Editing a minibinder against a cytochrome P450

The surface covered by our binder had two parts: a largely hydrophobic patch of helices and, beside it, the edge of a beta strand bearing charged side chains. It belonged to a cytochrome P450 from Rhizophagus irregularis, possibly just one domain of the protein. Every structure and outcome here was a computed prediction, with nothing measured at the bench.

The target sequence: MDLLLGGTLTTVITLSAIVYYLGHNPKVQKRMVQELDDVLGSDRDSNITIDQVIKLEYTDAIFKEASRLFPTIPVNLRTNAEPNEIAGYKFPAKTQFFIDVERIHRSPDYWTDPDTFNPDRWLNKSDTKMYSSYYQFGGGARECPGKKMALAEVKTLIALLYRNYDIELVDKVSPFNYNYDFINIVQGLEIKIKPRN

The starting binder, 81 residues long: MKKYTLKGKYKGIDLEVEIRRDDDGDWYVSFNVEFDDDPTDDDEQIALAFAFRFLFKLVKLIQQKKSDDEIWRELEEFLNN

Computed backbone of the complex, before any changes:
């Protein structure tokens, strides 16, 4: 627990977004908890293995959807090593590109109902246009080497929390405002915790 | 209903955590974070990381069926270390 939280601040940002979106979408939370029961089994104190974490497909979809709506890096900087061409415009080498990840993740050109939290969109793997527009971990040759570990870490922490407890937000009115102060998230995050039956 | 208010510092950040338990036995956790001056983005993320570390510590203590007094004592030590 302490090692995970001390190692990656991006993990905590993603966790807070997941807790927020699950609190506002109780049917999604219920379905995720059913997946936890199905995959992890009835012994809620049993160890969680990496092989089990890989099988948490709906939890993975929740991670991707929360990260789509609240990306940890909302604007990426990328520099081309060679001259390139993008959308018909030619650029010399060492051109700096600012990729507006927040805008891409919410563009109706790529996402049906782009402002809606809907993990089900990730369960249809035939939508390649959608997957190519997902920039949470970057893309191409510079893909983040910690992506696999960060995903597994977040899914494990979610499983540890939601496997044993019903989690509710006390304040369901305040928005989860993208690009704004994380202090508001912490100060506005009051959680009701109830052991599961 | 029982209420605990814990105050401490984590990496230079003043933290206040309120823990309540209602008559139905449900737990409530809320956080209040104050910075001395203008916080950096790192300071804000560290405060959020602490909030989740605190939450997971509480959840573990409840799962271990610790008494309320034991939970209070362990959380106070956690907040001040």

The binder's third strand paired with the target's edge, Trp27 and Val29 making backbone hydrogen bonds to target Ile193 and Ile191. Its first helix laid Leu48, Phe52, Leu55 and Phe56 on the hydrophobic patch. A script built each mutant from the best design so far, which we called the reference.

Mutant 1. Changing aspartate 41 to arginine and lysine 60 to alanine was favored by the calculation. Neither original residue had a steady contact, nor did Ala60, but Arg41 reached target Pro74 and Phe182 and formed a salt bridge with target Glu102. That charge pairing plausibly helped, although the edits were not tested separately. Both entered the reference.

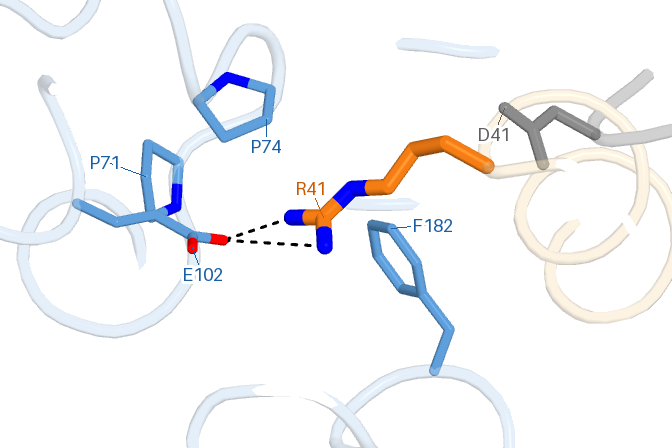
Aspartate 41 to arginine near target Pro74, Glu102 and Phe182, with the old side chain gray, the new one orange and target residues blue. Each close-up shows one of several predicted models, with close polar atoms joined by dashes; some don't hold up in repeat predictions, and the text doesn't count them.

Mutant 2. Arginine 20 to tyrosine, phenylalanine 31 to methionine, phenylalanine 52 to glutamate and phenylalanine 56 to methionine were together strongly disfavored. The binder could no longer be placed reliably. In the reference, Phe52 lay against target Ser16, Val19 and Leu189, so burying a carboxylate there was probably costly. Tyrosine also could not replace Arg20's salt bridge to target Glu190.

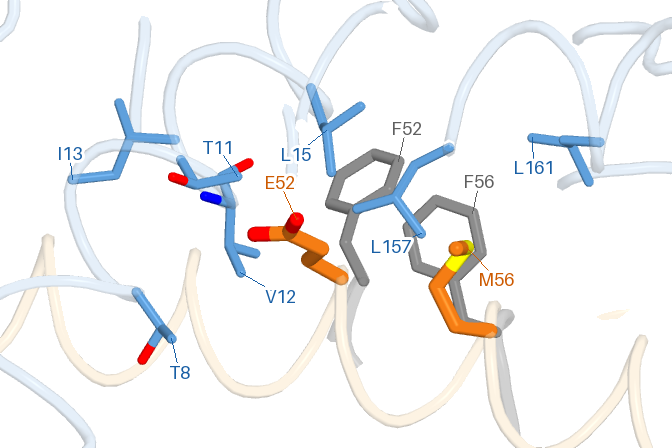
Phenylalanine 52 to glutamate and phenylalanine 56 to methionine, overlaid on the reference pose near target Val12, Leu15 and Leu161.

Mutant 3. Serine 30 to arginine with glutamine 45 to leucine left the calculation indifferent. Arg30 added a salt bridge to target Glu190. Leu45 still touched target Ile13, but gave up target Phe182 and the hydrogen bond to target Thr72's backbone. Gains and losses may have cancelled, and the reference stood.

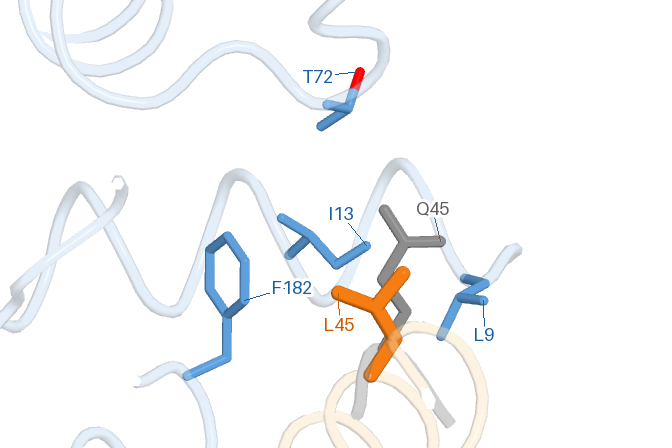
Glutamine 45 to leucine, with target Leu9, Ile13, Thr72 and Phe182.

Mutant 4. Aspartate 26 to alanine, tryptophan 27 to phenylalanine, valine 29 to glycine and arginine 41 to tryptophan made a heavily disfavored combination. No dependable complex emerged. The edits removed the charges that had paired with target Lys192 and Glu102, and flexible glycine may have loosened the strand bonded to target Ile191.

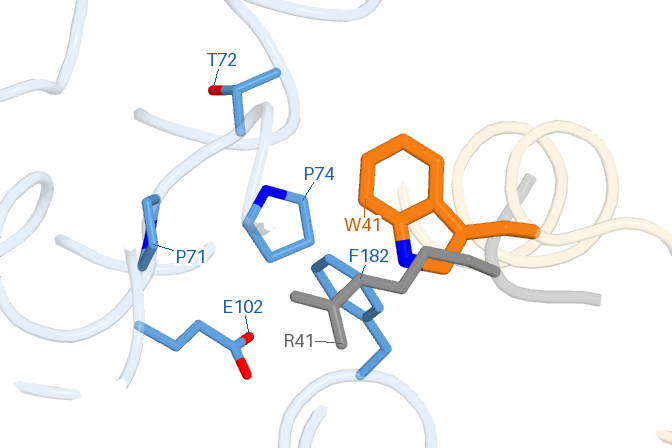
Arginine 41 to tryptophan, overlaid on the reference pose near target Pro74, Glu102 and Phe182.

Mutant 5. Arginine 41 to tyrosine and glutamine 45 to leucine came out about level with the reference and were not kept. Tyr41 lost the salt bridge but stayed against target Phe182 and hydrogen-bonded to target Thr72's backbone, as Gln45 had. Leu45 met target Leu9 and Ile13. In this setting, a positive charge at position 41 appeared replaceable.

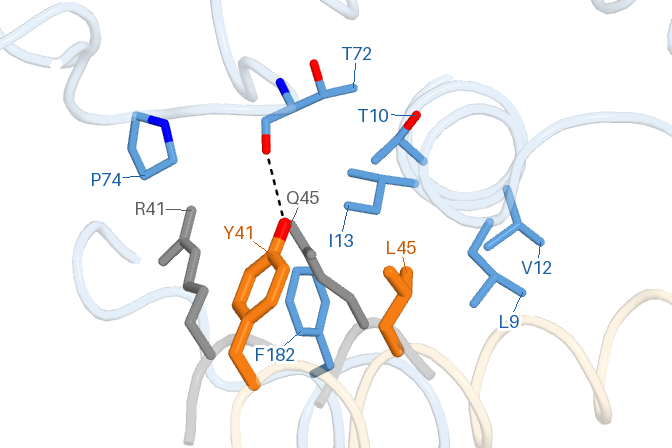
Arginine 41 to tyrosine and glutamine 45 to leucine, among target Leu9, Ile13, Thr72 and Phe182.

Mutant 6. Tryptophan 27 to leucine plus phenylalanine 31 to leucine was disfavored by the calculation. Leu27 preserved the backbone bond to target Ile193 and Leu31 made one to target Leu189, while binder Ser30 lost touch with target Glu190. These contacts hardly explained the decline; perhaps the aromatic rings supported the binder's own fold.

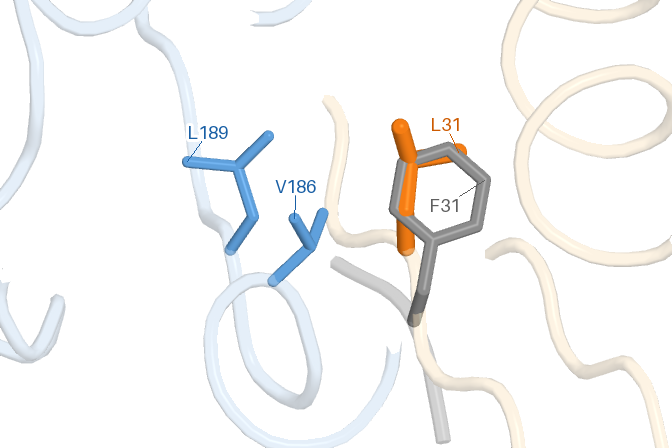
Phenylalanine 31 to leucine, beside target Val186 and Leu189.

Mutant 7. With alanine 49 to methionine and isoleucine 62 to glutamine, the design was sharply disfavored, and its position on the target became uncertain. Ala49 had sat directly against target Val12, where a long methionine may not have fitted. Ile62 had only grazed target Tyr165, but its polar replacement could have contributed too.

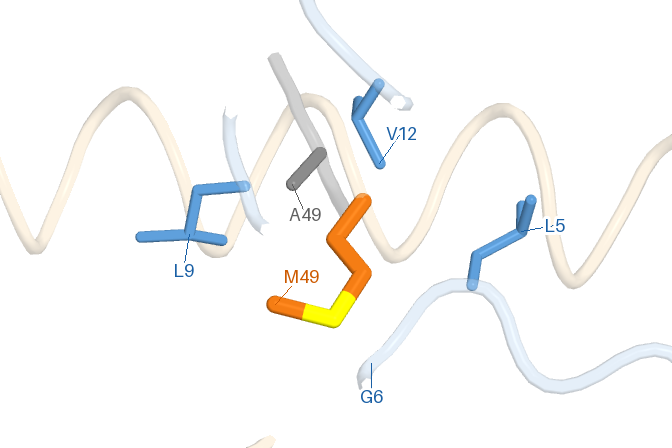
Alanine 49 to methionine, facing target Leu5, Leu9 and Val12.

Mutant 8. Valine 33 to leucine and valine 59 to tyrosine were strongly disfavored. Val59 had nestled among target Leu161, Tyr165 and Ile193. Tyrosine hydrogen-bonded to target Asn164 and Tyr165 but left both aliphatic partners, suggesting it was too large for that recess. Leu33 lost a backbone hydrogen bond to target Gln187, and binder Arg41 lost its salt bridge.

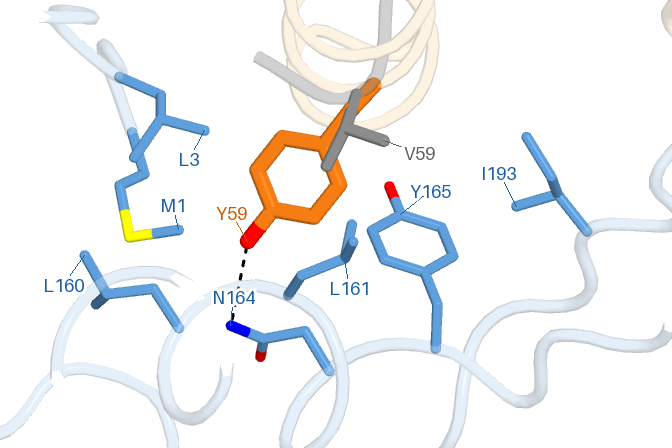
Valine 59 to tyrosine, with target Leu161, Asn164, Tyr165 and Ile193.

Mutant 9. Aspartate 26 to glutamate and leucine 48 to isoleucine were neither favored nor disfavored, so the reference remained. Glu26 conserved the salt bridge to target Lys192. Ile48 lost target Ile13, Ser16 and Ile185 but retained target Phe70, Phe182 and Val186, which apparently provided enough hydrophobic contact.

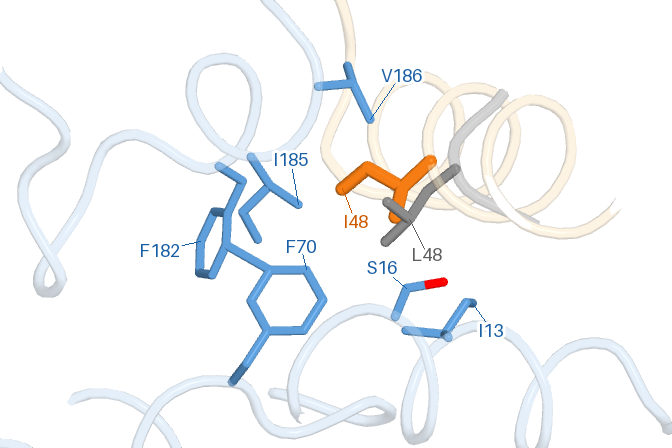
Leucine 48 to isoleucine, among target Ile13, Phe70, Phe182 and Val186.

Mutant 10. Arginine 20 to lysine with glutamine 45 to leucine made no appreciable difference and was set aside. Lys20 maintained the salt bridge to target Glu190, suggesting that either positive side chain could serve. Leu45 again touched target Ile13 without glutamine's hydrogen bond.

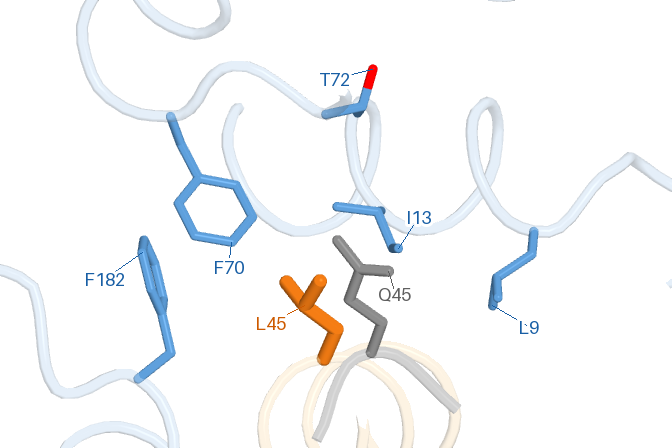
Glutamine 45 to leucine, near target Ile13, Phe70, Thr72 and Phe182.

Mutant 11. Tyrosine 28 to asparagine, glutamate 44 to lysine, arginine 53 to leucine and leucine 58 to phenylalanine were disfavored by a wide margin, with no trustworthy placement. Tyr28 had covered target Val170, Glu190 and Lys192, and Arg53 had hydrogen-bonded to target Thr8. Losing either could have mattered, as could reversing a charge beside target Phe182 or adding bulk near target Ile193.

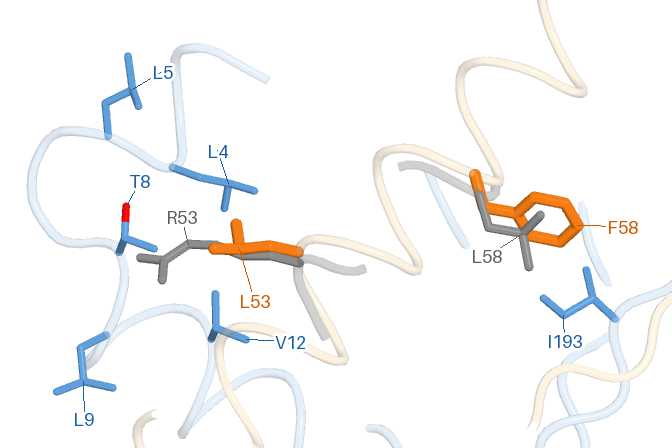
Arginine 53 to leucine and leucine 58 to phenylalanine, with target Thr8, Val12 and Ile193.

Mutant 12. Aspartate 26 to asparagine and glutamine 45 to leucine were favored, giving a new reference. Asn26 stayed against target Lys192 and Lys194 without a salt bridge, and Leu45 touched target Phe182. Binder Trp27, Phe56 and Ile62 gained packing against target Ile193, Val19 and Tyr165, respectively, perhaps reflecting a closer fit. Leu45 had brought no gain with other partners, which hinted at a role for Asn26 without isolating it.

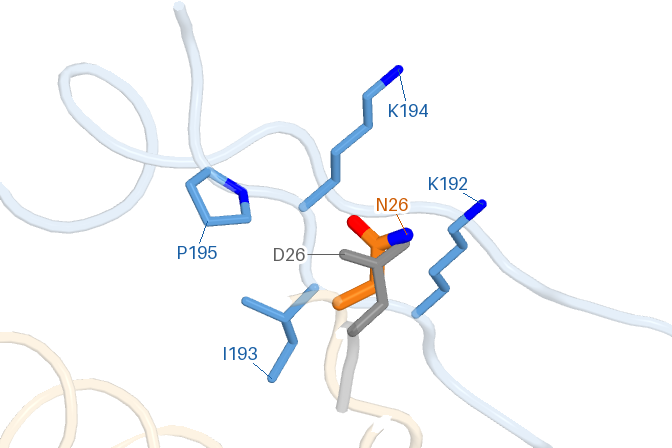
Aspartate 26 to asparagine, beside target Lys192 and Lys194.

Mutant 13. For lysine 57 to arginine and leucine 58 to tyrosine, the calculation was strongly unfavorable and settled on no reliable arrangement. The original residues had merely brushed target Leu5 and Ile193, so lost contacts explained little. This was another poor result with an aromatic ring at position 58, where space may have been tight.

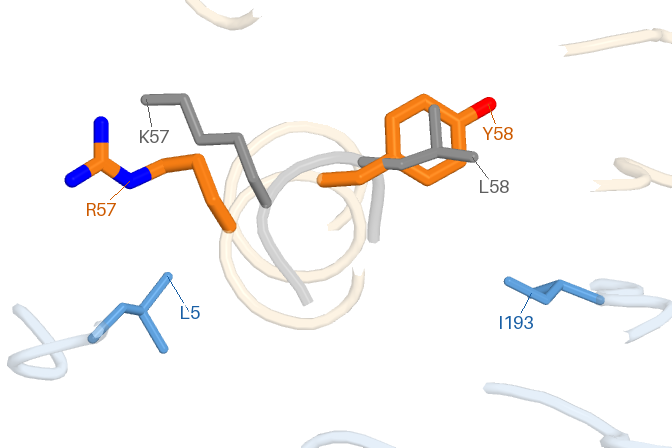
Lysine 57 to arginine and leucine 58 to tyrosine, near target Leu5 and Ile193.

Mutant 14. Arginine 20 to asparagine together with glutamine 64 to phenylalanine was disfavored. Short, neutral Asn20 no longer engaged target Glu190, and Phe64 found no lasting partner where glutamine had skimmed target Met1. The missing salt bridge was a plausible cause, given that lysine had kept it and been tolerated.

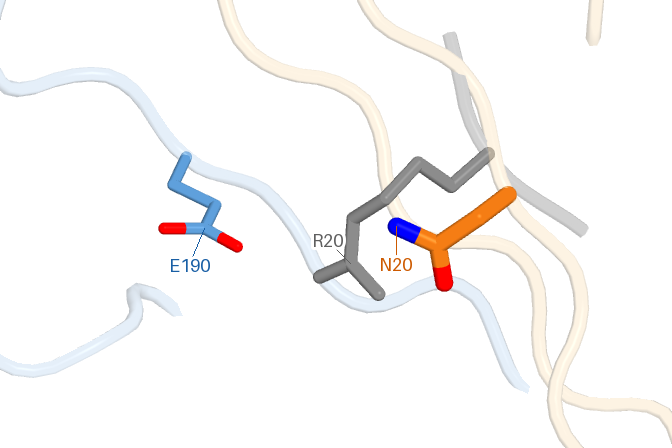
Arginine 20 to asparagine, opposite target Glu190.

Mutant 15. Tyrosine 28 to aspartate and arginine 53 to methionine were heavily disfavored, leaving the binder's placement unresolved. Tyr28 had rested on target Glu190 and Lys192, and Arg53 on target Val12. Aspartate removed a broad ring and might have repelled that glutamate, though the effect of Met53 could not be separated.

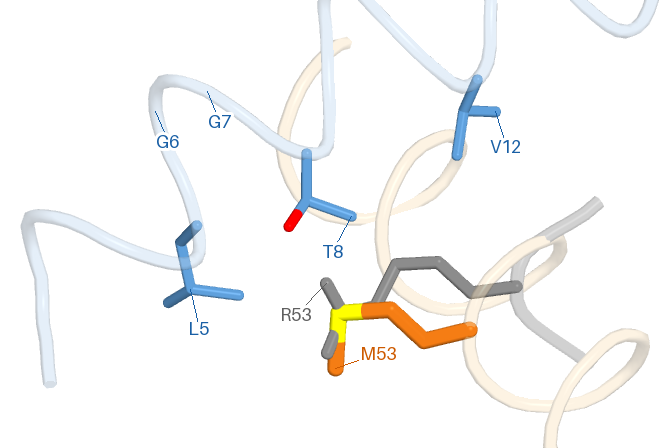
Arginine 53 to methionine, with target Leu5, Thr8 and Val12.

Mutant 16. Valine 33 to aspartate and glutamine 63 to threonine roughly tied with the reference and were not adopted. Asp33 let go of target Val186 and Gln187, while Thr63 hydrogen-bonded to target Tyr165. The binder shifted, bringing its Phe31 against target Leu189 and Ile191, which may have offset the losses.

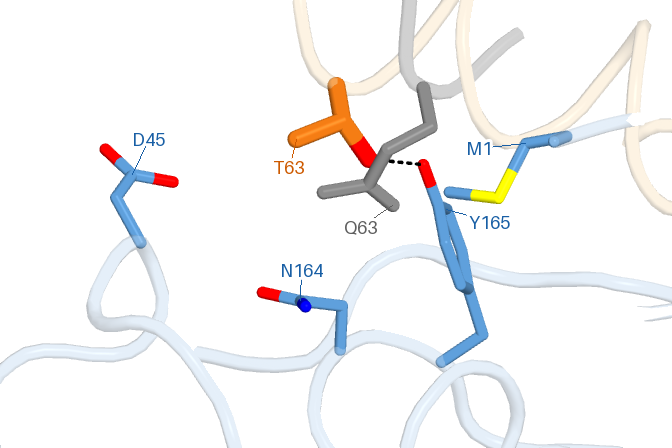
Glutamine 63 to threonine, near target Asp45, Asn164 and Tyr165.

Mutant 17. Alanine 51 to lysine, phenylalanine 56 to isoleucine, isoleucine 62 to leucine and glutamine 63 to asparagine were favored by the calculation, and all joined the reference. Where alanine had simply touched target Val186, Lys51 donated hydrogen bonds to the backbone of target Ile185 and Val186. Asn63 replaced glancing contacts with hydrogen bonds to target Asn164 and the backbone of target Leu160. Ile56 kept target Leu15 and exchanged target Val19 and Leu161 for Leu157, while Leu62 remained on target Tyr165. Binder Lys65 also gained a salt bridge to target Asp45. The added polar contacts plausibly helped, but no single edit could be credited.

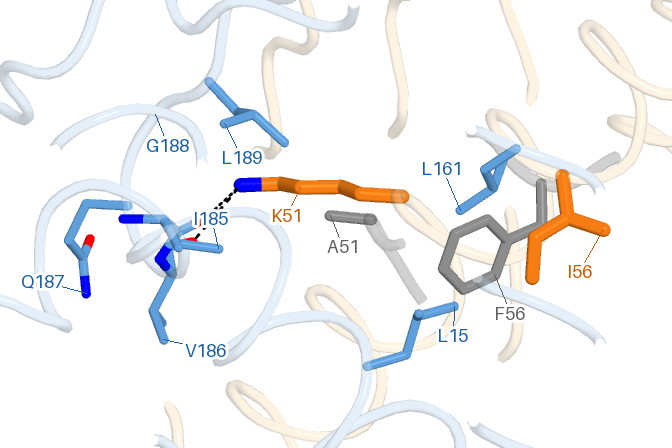
Phenylalanine 56 to isoleucine and alanine 51 to lysine, with target Leu15, Leu161, Ile185, Val186 and Leu189.

Mutant 18. Arginine 20 to leucine and arginine 53 to glutamine were strongly disfavored, and no convincing complex was predicted. Leucine could not sustain the salt bridge to target Glu190, and glutamine shortened the side chain that had lain against target Val12. Either change might have been responsible.

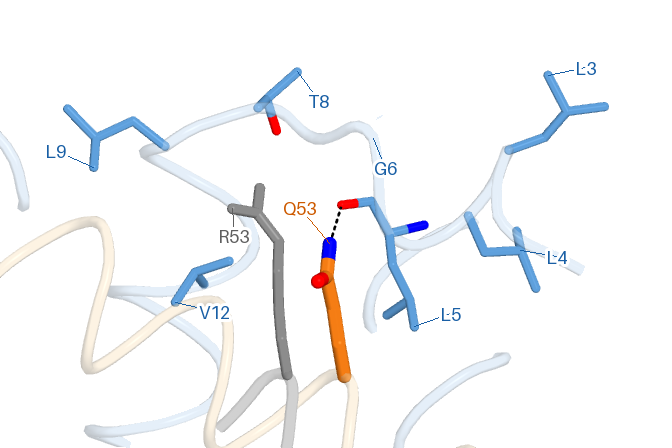
Arginine 53 to glutamine, beside target Leu5, Thr8, Leu9 and Val12.

The best design overall was mutant 17, which also carried the edits of mutants 1 and 12. The calculation strongly favored it over the start and predicted its interface with confidence.

The final sequence: MKKYTLKGKYKGIDLEVEIRRDDDGNWYVSFNVEFDDDPTRDDELIALAFKFRFLIKLVALLNQKKSDDEIWRELEEFLNN

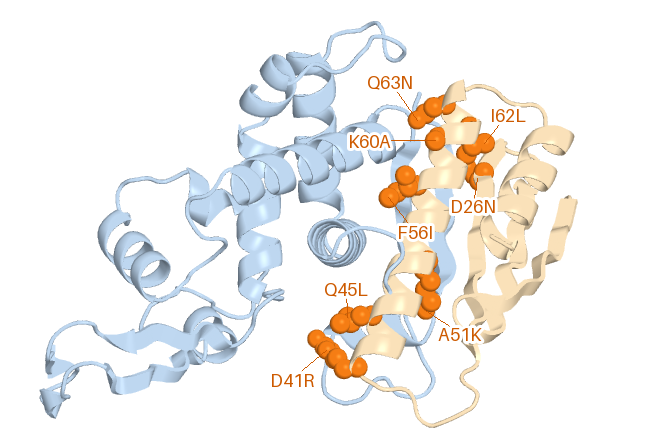
The whole final complex, with the target pale blue, the binder pale orange and side chains that differ from the start as orange spheres.

So what did this target want from a binder? The predictions favored a strand paired through binder residues 27, 29 and 31 with target Ile193, Ile191 and Leu189, alongside a helix presenting hydrophobic side chains at 48, 52, 55, 56, 59 and 62. Size seemed to matter, with the best design keeping compact Ala49 and Val59 and aliphatic Leu58.

Around that core, they favored a positive charge at binder position 20 for target Glu190, and designs carrying Asn26, Leu45, Lys51 and Asn63, the last two reaching the target's backbone. Binder Arg41 arrived with an early gain but was absent from the final contacts. Binder Tyr28 and Arg53 looked worth keeping, since every mutant replacing them was strongly disfavored.

The binder changes to avoid, all inferred from combined edits, were an acid at 28 or 52, a neutral residue at 20, glycine at 29, the joint loss of the rings at 27 and 31, and extra bulk at 49, 58 or 59.